# Minibinder variants against a Micrococcaceae DUF4232 protein

The target is a DUF4232 domain-containing protein from Micrococcaceae.

Target sequence: MKLNLTNKGSDPCILRGYPGVSLVAEATGAPIGAPAARDDSAGVVDVLLAPGQTGTAVLRYTQARNYQGCAPVDAAGYRIYPPEDTDSLFIPEPTTACSNADITLLSIGAFQPA

Starting binder sequence: DGVLVAFRFELELERPDGRRLIEEFRRRARIYRRDMALIAAWFLRNRRNPRKRRLLEDLIRREGEPYLRIYDAVFRNQ

Backbone model:
Amino acid sequence: MKLNLTNKGSDPCILRGYPGVSLVAEATGAPIGAPAARDDSAGVVDVLLAPGQTGTAVLRYTQARNYQGCAPVDAAGYRIYPPEDTDSLFIPEPTTACSNADITLLSIGAFQPA
Amino acid sequence: DGVLVAFRFELELERPDGRRLIEEFRRRARIYRRDMALIAAWFLRNRRNPRKRRLLEDLIRREGEPYLRIYDAVFRNQ
């Protein structure tokens, strides 16, 4: 999966770093289990987002059923924090989460130029 | 919230099967600031890239003065 962030405004900005990603049971709910682990295989870079330009971060979900110790919980979707942002977004996408904090289903890379 | 936002963004989750889930959002300039020093440094680092030079030229055409200073610093006063 890819998280694509597009500048829809008229001014350029700098995008840098990792989004925060968690699964939630509802749009306003608390995170279920562990948040996405950072995948540092691609380096952190400054991404200029001019009007209409897009930055991309790679999101991986590993199936919850692959973990024998998973305590499965139905998630309504993803809670996403853009880098250094304290306000979150919700994307509806029903999937299975693990409520176990010791199981990491999600991996997130840093934003790169699209 | 009653606050005028400087930036408007679209976040898209693109799935491997081609399905796309999209959320539009707005933020204050303070969070996603137009940092002119960082923008200038970025154009300087990329000064030999014709596509990025054209981007700066397009920004000058739309907004003028702040980007013209960057262009002069990068391409005329090296």
């Amino acid at each position: 999966m890819k998280l694509n962030l597009t500048n829809k405004g008229s001014d350029p900005c700098i995008l840098r770093g990792y989004p925060g990603v968690s699964l939630v049971a509802e749009a306003t709910g608390a995170p279920i289990g562990a948040p996405a682990a950072r995948d540092d295989s691609a380096g952190v870079v400054d991404v200029l987002l001019a009007p209409g330009q897009t930055g991309t971060a790679v999101l991986r979900y590993t199936q919850a059923r692959n973990y024998q110790g998973c305590a499965p919980v139905d998630a309504a979707g993803y809670r996403i924090y853009p880098p250094e942002d304290t306000d979150s977004l919700f994307i509806p996408e029903p999937t299975t989460a693990c409520s176990n904090a010791d199981i990491t289903l999600l991996s997130i890379g840093a934003f790169q130029p699209a | 919230d009653g606050v005028l936002v400087a930036f408007r963004f679209e976040l898209e989750l693109e799935r491997p099967d081609g399905r796309r889930l999209i959320e539009e959002f707005r933020r204050r300039a303070r969070i996603y600031r137009r940092d002119m020093a960082l923008i200038a440094a970025w154009f300087l680092r990329n000064r030999r890239n014709p596509r990025k030079r054209r981007l700066l030229e397009d920004l000058i055409r739309r907004e003028g003065e702040p980007y013209l200073r960057i262009y002069d610093a990068v391409f005329r006063n090296q």

All structures and binding effects described here are inferred by computation, not measured.

## 1. F to R at position 7

Swapping F to R at position 7 is predicted to be neutral, so the starting design remains the reference. In the binder's first strand, F7 lies against target D11, P12 and C13, whereas arginine forms a salt bridge with D11. Binder F43 also replaces binder Y67 against target P12. The new charge pair may roughly repay the lost aromatic packing.

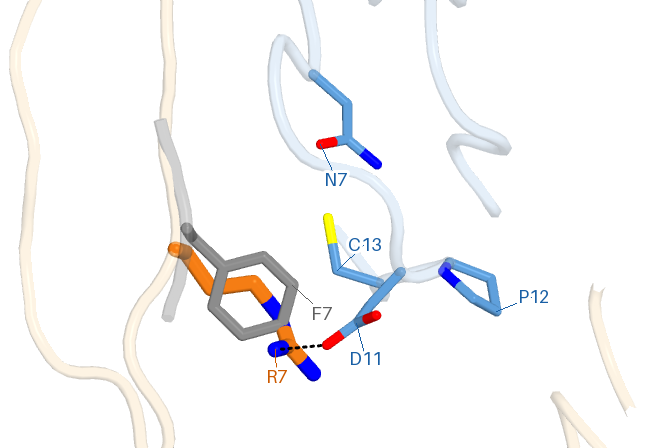
F to R at position 7, with the old side chain gray, the new one orange, and target N7, D11, P12 and C13 blue. Only one of the repeated predictions is pictured each time, with dashes for its possible hydrogen bonds; the description keeps to bonds found in a majority of the models.

## 2. P to W at position 16

Computed binding drops sharply with P to W at position 16, and the swap is discarded. P16 rests on target M1 from the loop after the first strand. The variant cannot be placed reliably, so its contacts are unknown. Proline may hold a turn that the bulkier, less constrained tryptophan cannot maintain.

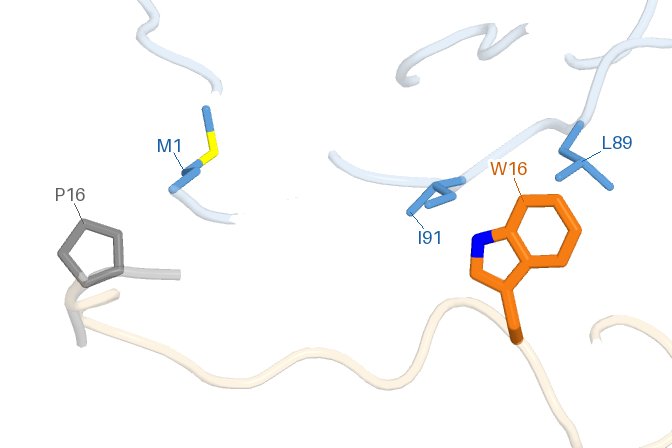
P to W at position 16, with the variant overlaid on the earlier pose beside target M1, L89 and I91.

## 3. E to A at position 23

E to A at position 23 is predicted to be beneficial, and this variant becomes the reference. In the second strand, E23 only grazes target F90, I91 and P92, and alanine keeps a faint contact with F90. The gain plausibly comes from removing a charge that has no partner beside a nonpolar patch.

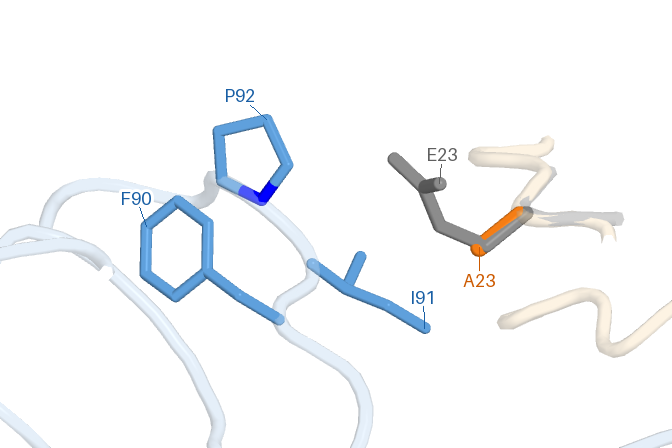
E to A at position 23, near target F90, I91 and P92.

## 4. F to A at position 75

With F to A at position 75, the design is less likely to bind, by the model, and the reference stands. Neither residue makes lasting contact with the target from this third-helix site. Elsewhere, binder F43 gains packing against target P12, while binder R62 loses it against target S10. The cost is probably indirect, perhaps through the binder's own fold.

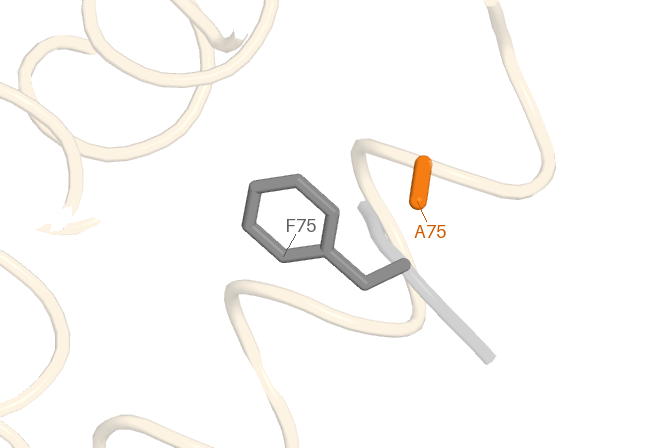
F to A at position 75, with the old binder overlaid on the new pose and no target residue nearby.

## 5. E to I at position 63

Computed binding goes up with E to I at position 63, which joins A23 in the reference. On the second helix, E63 holds its negative charge near that of target D11, while isoleucine merely brushes D11. Relief of this repulsion seems to outweigh the loss of packing between binder R62 and target S10.

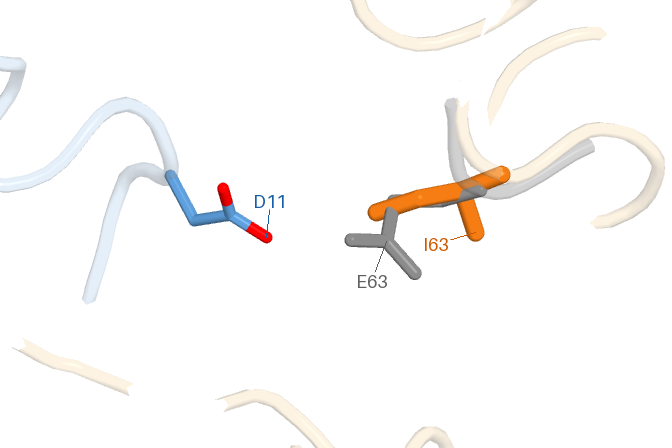
E to I at position 63, beside target D11.

## 6. F to A at position 75

On the updated reference, F to A at position 75 is predicted to be strongly deleterious and is not kept. Again, neither side chain has a stable contact with the target, so the interface contacts do not explain the loss.

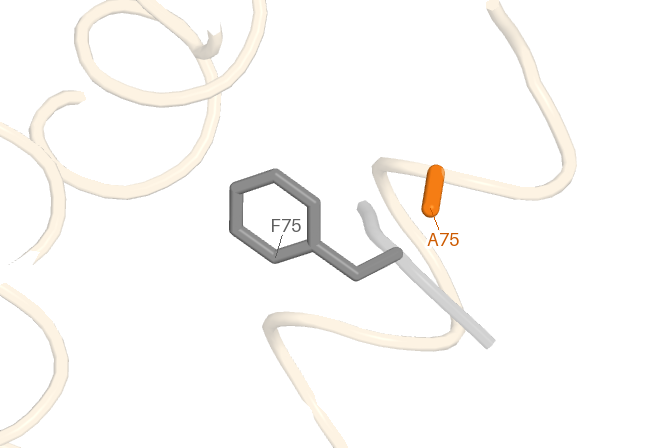
F to A at position 75, with the old binder superposed on the new pose and no target residue in range.

## 7. F to Y at position 7

The swap of F to Y at position 7 is predicted to weaken binding, so F7 stays. In this reference, F7 meets target D11 and C13. Tyrosine keeps those contacts, adds packing against target P12 and hydrogen bonds to its backbone, while binder R62 gains a hydrogen bond to target S10. These additions do not account for a decline, though the hydroxyl may cost more to strip of water than it earns back.

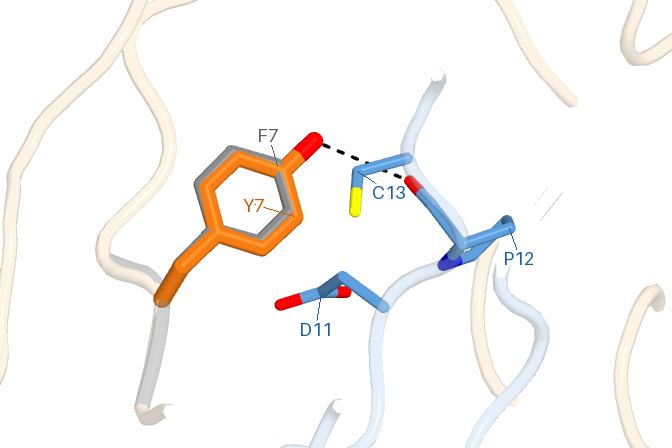
F to Y at position 7, with target D11, P12 and C13.

## 8. I to T at position 31

I to T at position 31 lowers computed binding and is set aside. This loop isoleucine lightly touches target P12, whereas threonine has no persistent target contact. Binder R62 gains a hydrogen bond to target S10, but the smaller, polar residue may give the loop less nonpolar support.

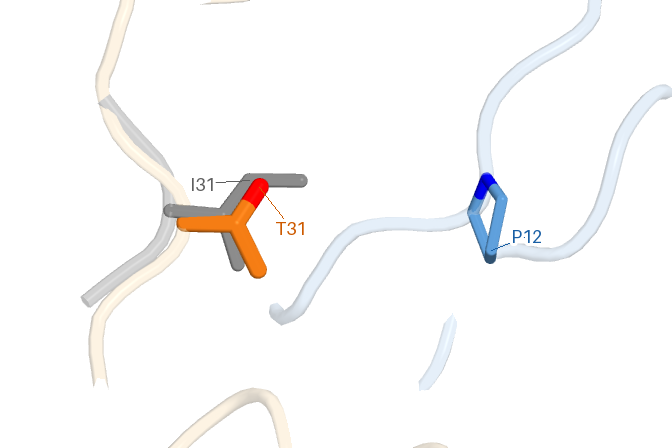
I to T at position 31, near target P12.

## 9. L to Y at position 59

By the model, L to Y at position 59 makes the design far less likely to bind, and the reference keeps leucine. Both residues pack from the second helix against target D11 and P12, so the contacts alone give no reason. A long, rigid tyrosine may fit poorly in a space that suits leucine.

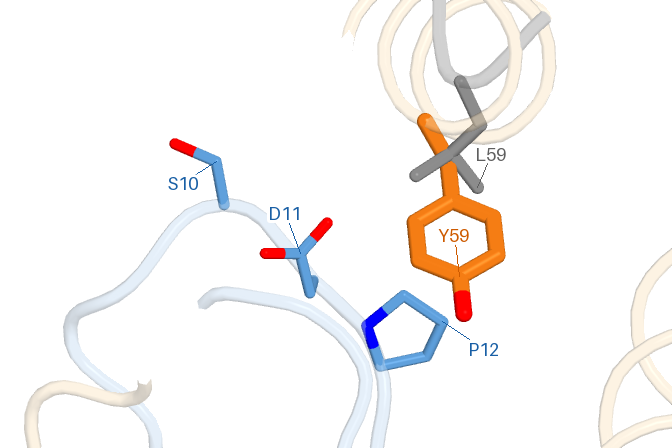
L to Y at position 59, with target S10, D11 and P12.

## 10. R to M at position 8

R to M at position 8 is predicted to weaken binding greatly and is dropped. Either residue lies against target K8 and pairs the first strand's backbone with that of target K8 and G9. Arginine also hydrogen bonds through its side chain to the K8 backbone. Methionine cannot, and losing that bond, or the positive charge, is the likely cost. A new hydrogen bond from binder R62 to target S10 does not compensate.

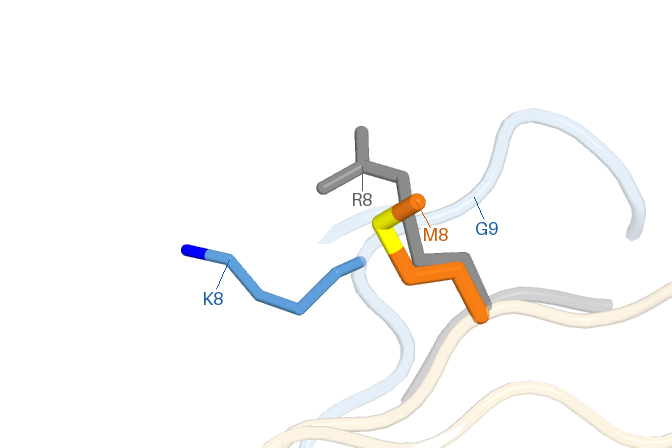
R to M at position 8, alongside target K8 and G9.

## 11. W to F at position 42

Computed binding falls steeply with W to F at position 42, so tryptophan is retained. From the first helix, W42 covers target L48 and A50, while phenylalanine makes no lasting target contact. The pose shifts, and binder R34 loses both its salt bridge with target D46 and its unfavorable approach to target R16. The larger ring appears necessary to anchor this helix.

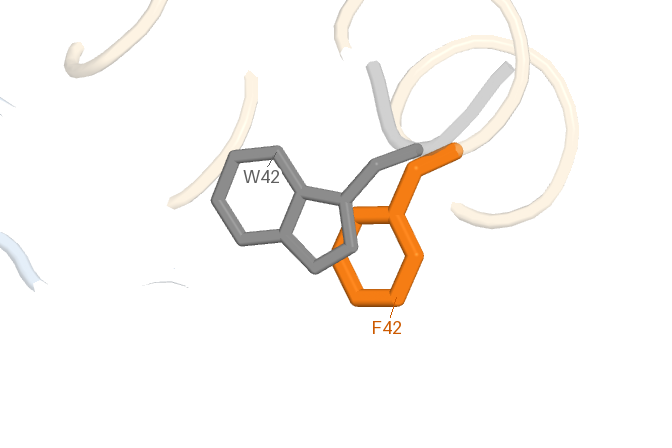
W to F at position 42, with the old binder overlaid on the new pose and no target residue close enough to show.

## 12. R to V at position 27

The model rates R to V at position 27 as strongly deleterious, leaving the reference unchanged. R27 reaches from the second strand to lie against target D85 and form a salt bridge with it. Valine touches target T86 instead. A short nonpolar side chain seems a poor match for this acidic target loop.

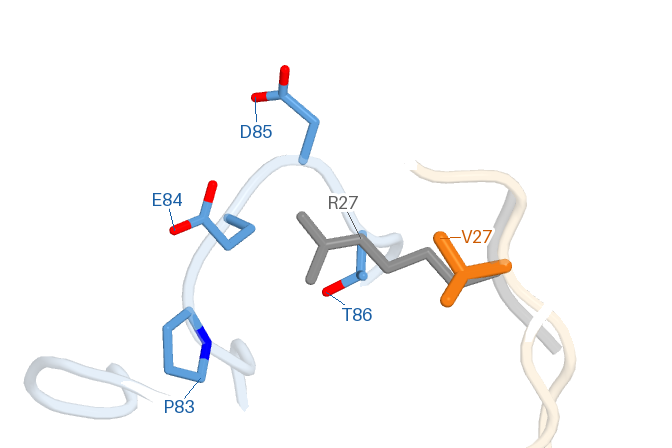
R to V at position 27, with target P83, E84, D85 and T86.

## 13. Y to S at position 32

Y to S at position 32 is predicted to strengthen binding and is carried forward with A23 and I63. This loop tyrosine hydrogen bonds to target D85 in the starting design, but by this step it has no stable target contact, and neither does serine. Binder I39 gains packing against target L48, so the smaller residue may let the adjoining first helix settle more favorably.

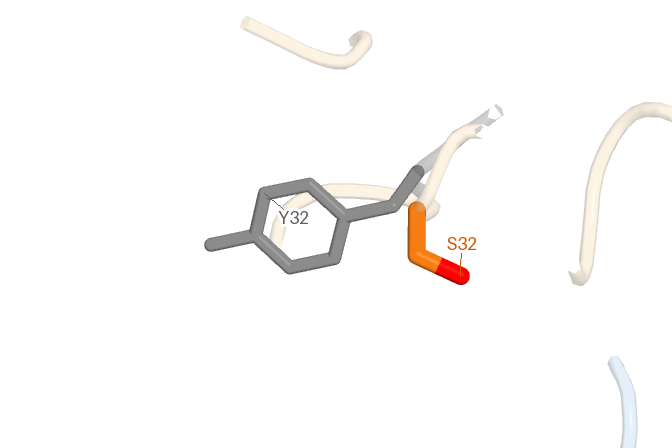
Y to S at position 32, with no target residue nearby.

## 14. F to A at position 75

With S32 in place, F to A at position 75 sends computed binding far down and is rejected. The site still has no steady contact with the target. Binder F43 gains packing against target P12, but binder I39 leaves target L48 and binder R62 loses its hydrogen bond to the target S10 backbone. These remote changes are consistent with F75 helping to position the helices.

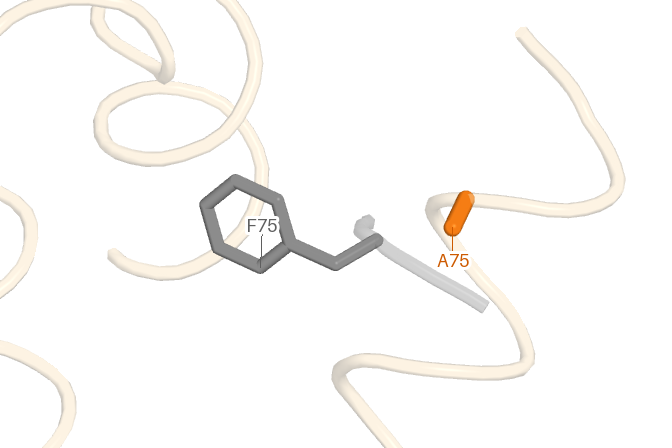
F to A at position 75, with the old binder placed on the new pose and no target residue within reach.

## 15. I to H at position 63

After I to H at position 63, the design is more likely to bind, by the model, and becomes the reference. Where isoleucine only skims target D11, histidine hydrogen bonds to it, and binder R62 regains packing against target S10. The order at this site suggests that removing a like charge helps, and that giving the aspartate a polar partner helps further.

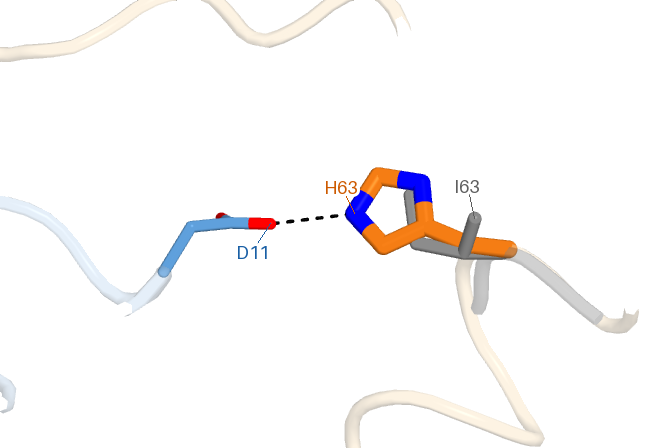
I to H at position 63, beside target D11.

## 16. L to H at position 11

L to H at position 11 is predicted to be highly deleterious, and leucine stays. From the first strand, L11 nestles among target L3, L5, I80, L89 and I91. The model finds no dependable bound arrangement for the variant. A polar ring is probably costly to bury among these hydrocarbon side chains, which offer it no hydrogen bonds.

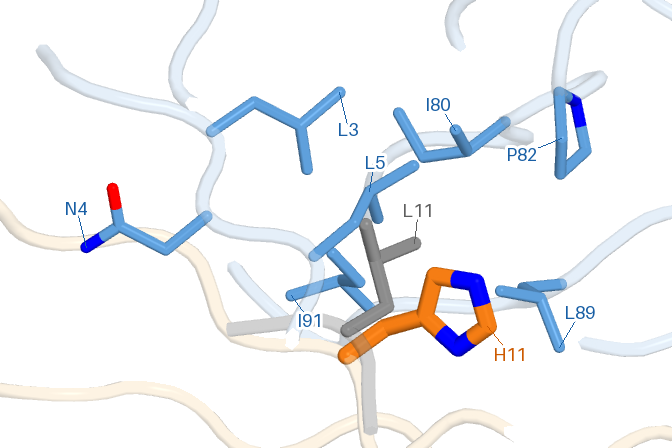
L to H at position 11, with target L3, N4, L5, I80, P82, L89 and I91.

## 17. V to Y at position 5

Computed binding is about level after V to Y at position 5, and the swap is not adopted. Both residues lean on target D11 from the first strand. The larger ring finds no new partner, which suggests that extra bulk is tolerated here but not useful.

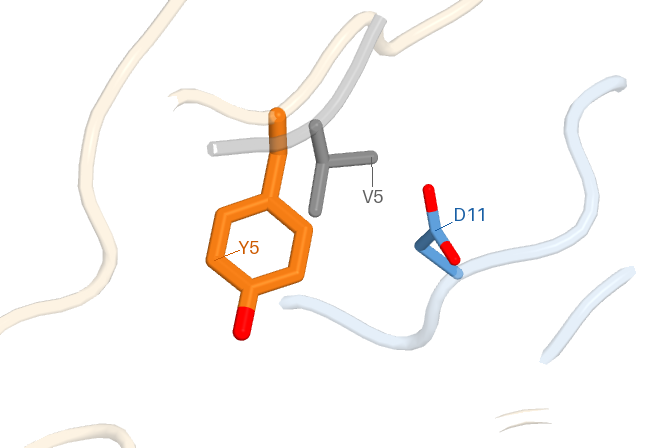
V to Y at position 5, next to target D11.

## 18. E to D at position 24

E to D at position 24 is predicted to be neutral, so the reference holds. Either acid makes only a glancing contact with target L89 from the second strand, although binder R62 loses its packing against target S10. With the charge preserved, side-chain length seems to matter little here.

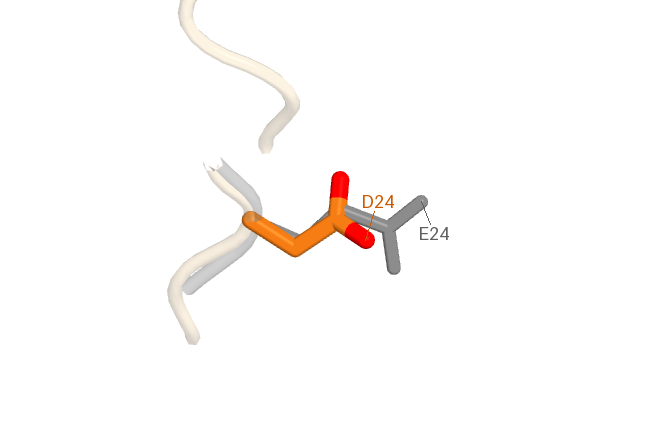
E to D at position 24, with no target residue close enough to show.

## 19. L to Y at position 59

Repeated alongside S32 and H63, L to Y at position 59 is again predicted to weaken binding severely and is discarded. Tyrosine keeps leucine's contacts with target D11 and P12, but binder I39 loses target I14 and binder L55 loses target P51. The ring may push nearby helical residues off the target.

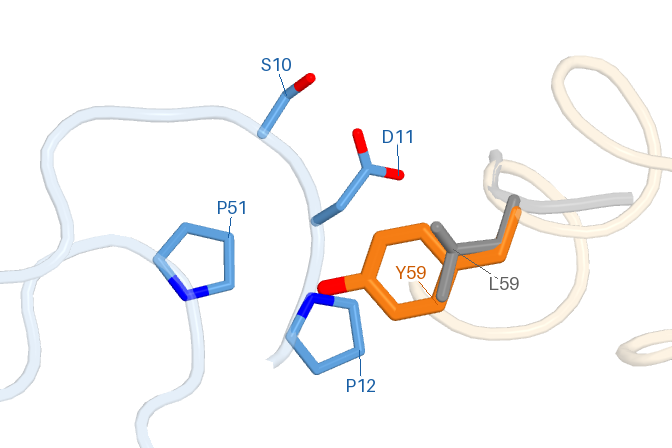
L to Y at position 59, with target S10, D11, P12 and P51.

## The best design

The reference from step 15 ranks highest, with far better predicted binding than the start and a confidently modelled interface. Its net swaps are E to A at position 23, Y to S at position 32 and E to H at position 63.

Final binder sequence: DGVLVAFRFELELERPDGRRLIAEFRRRARISRRDMALIAAWFLRNRRNPRKRRLLEDLIRRHGEPYLRIYDAVFRNQ

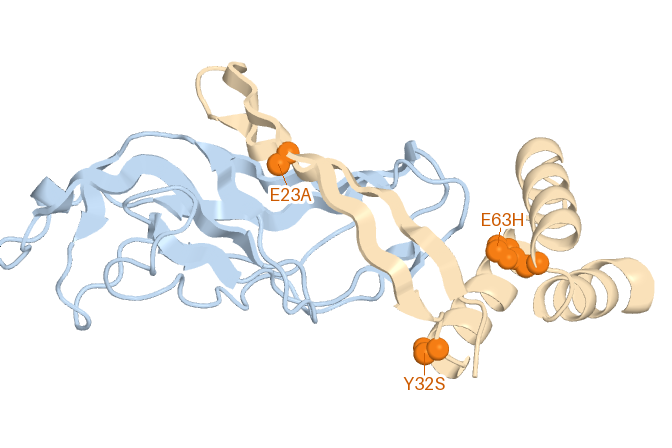
The final complex, with the target pale blue, the binder pale orange, and side chains that differ from the start as orange spheres.

## What this target wants from a binder

The predictions favor a binder strand whose R8, E10, E12 and E14 pair backbone to backbone with the target's K2 to G9 stretch. Binder F9, L11 and L13, joined by L21 and F25, cover the nonpolar surface around target L3, L5, L89 and I91. Of these binder positions only 8 and 11 are varied, favoring hydrogen-bonding arginine and hydrophobic leucine respectively. Proline is preferred to tryptophan in the loop at 16.

On the binder's helices, the model favors a large tryptophan at 42 against target L48 and A50, leucine at 59 against target P12, and a hydrogen-bonding histidine at 63 facing target D11. Arginines pair with target acids: binder R15 with E93, R34 with D46 and R62 with D11. Arginine is also preferred to valine at 27, although its salt bridge with target D85 is absent from the final model.

The predictions argue against acids at binder positions 23 and 63, tyrosine at 7 or 59, and polar replacements for L11 or I31. They also favor a small serine at 32 and phenylalanine over alanine at 75, though neither site steadily contacts the target, so the residues behind the interface deserve care too.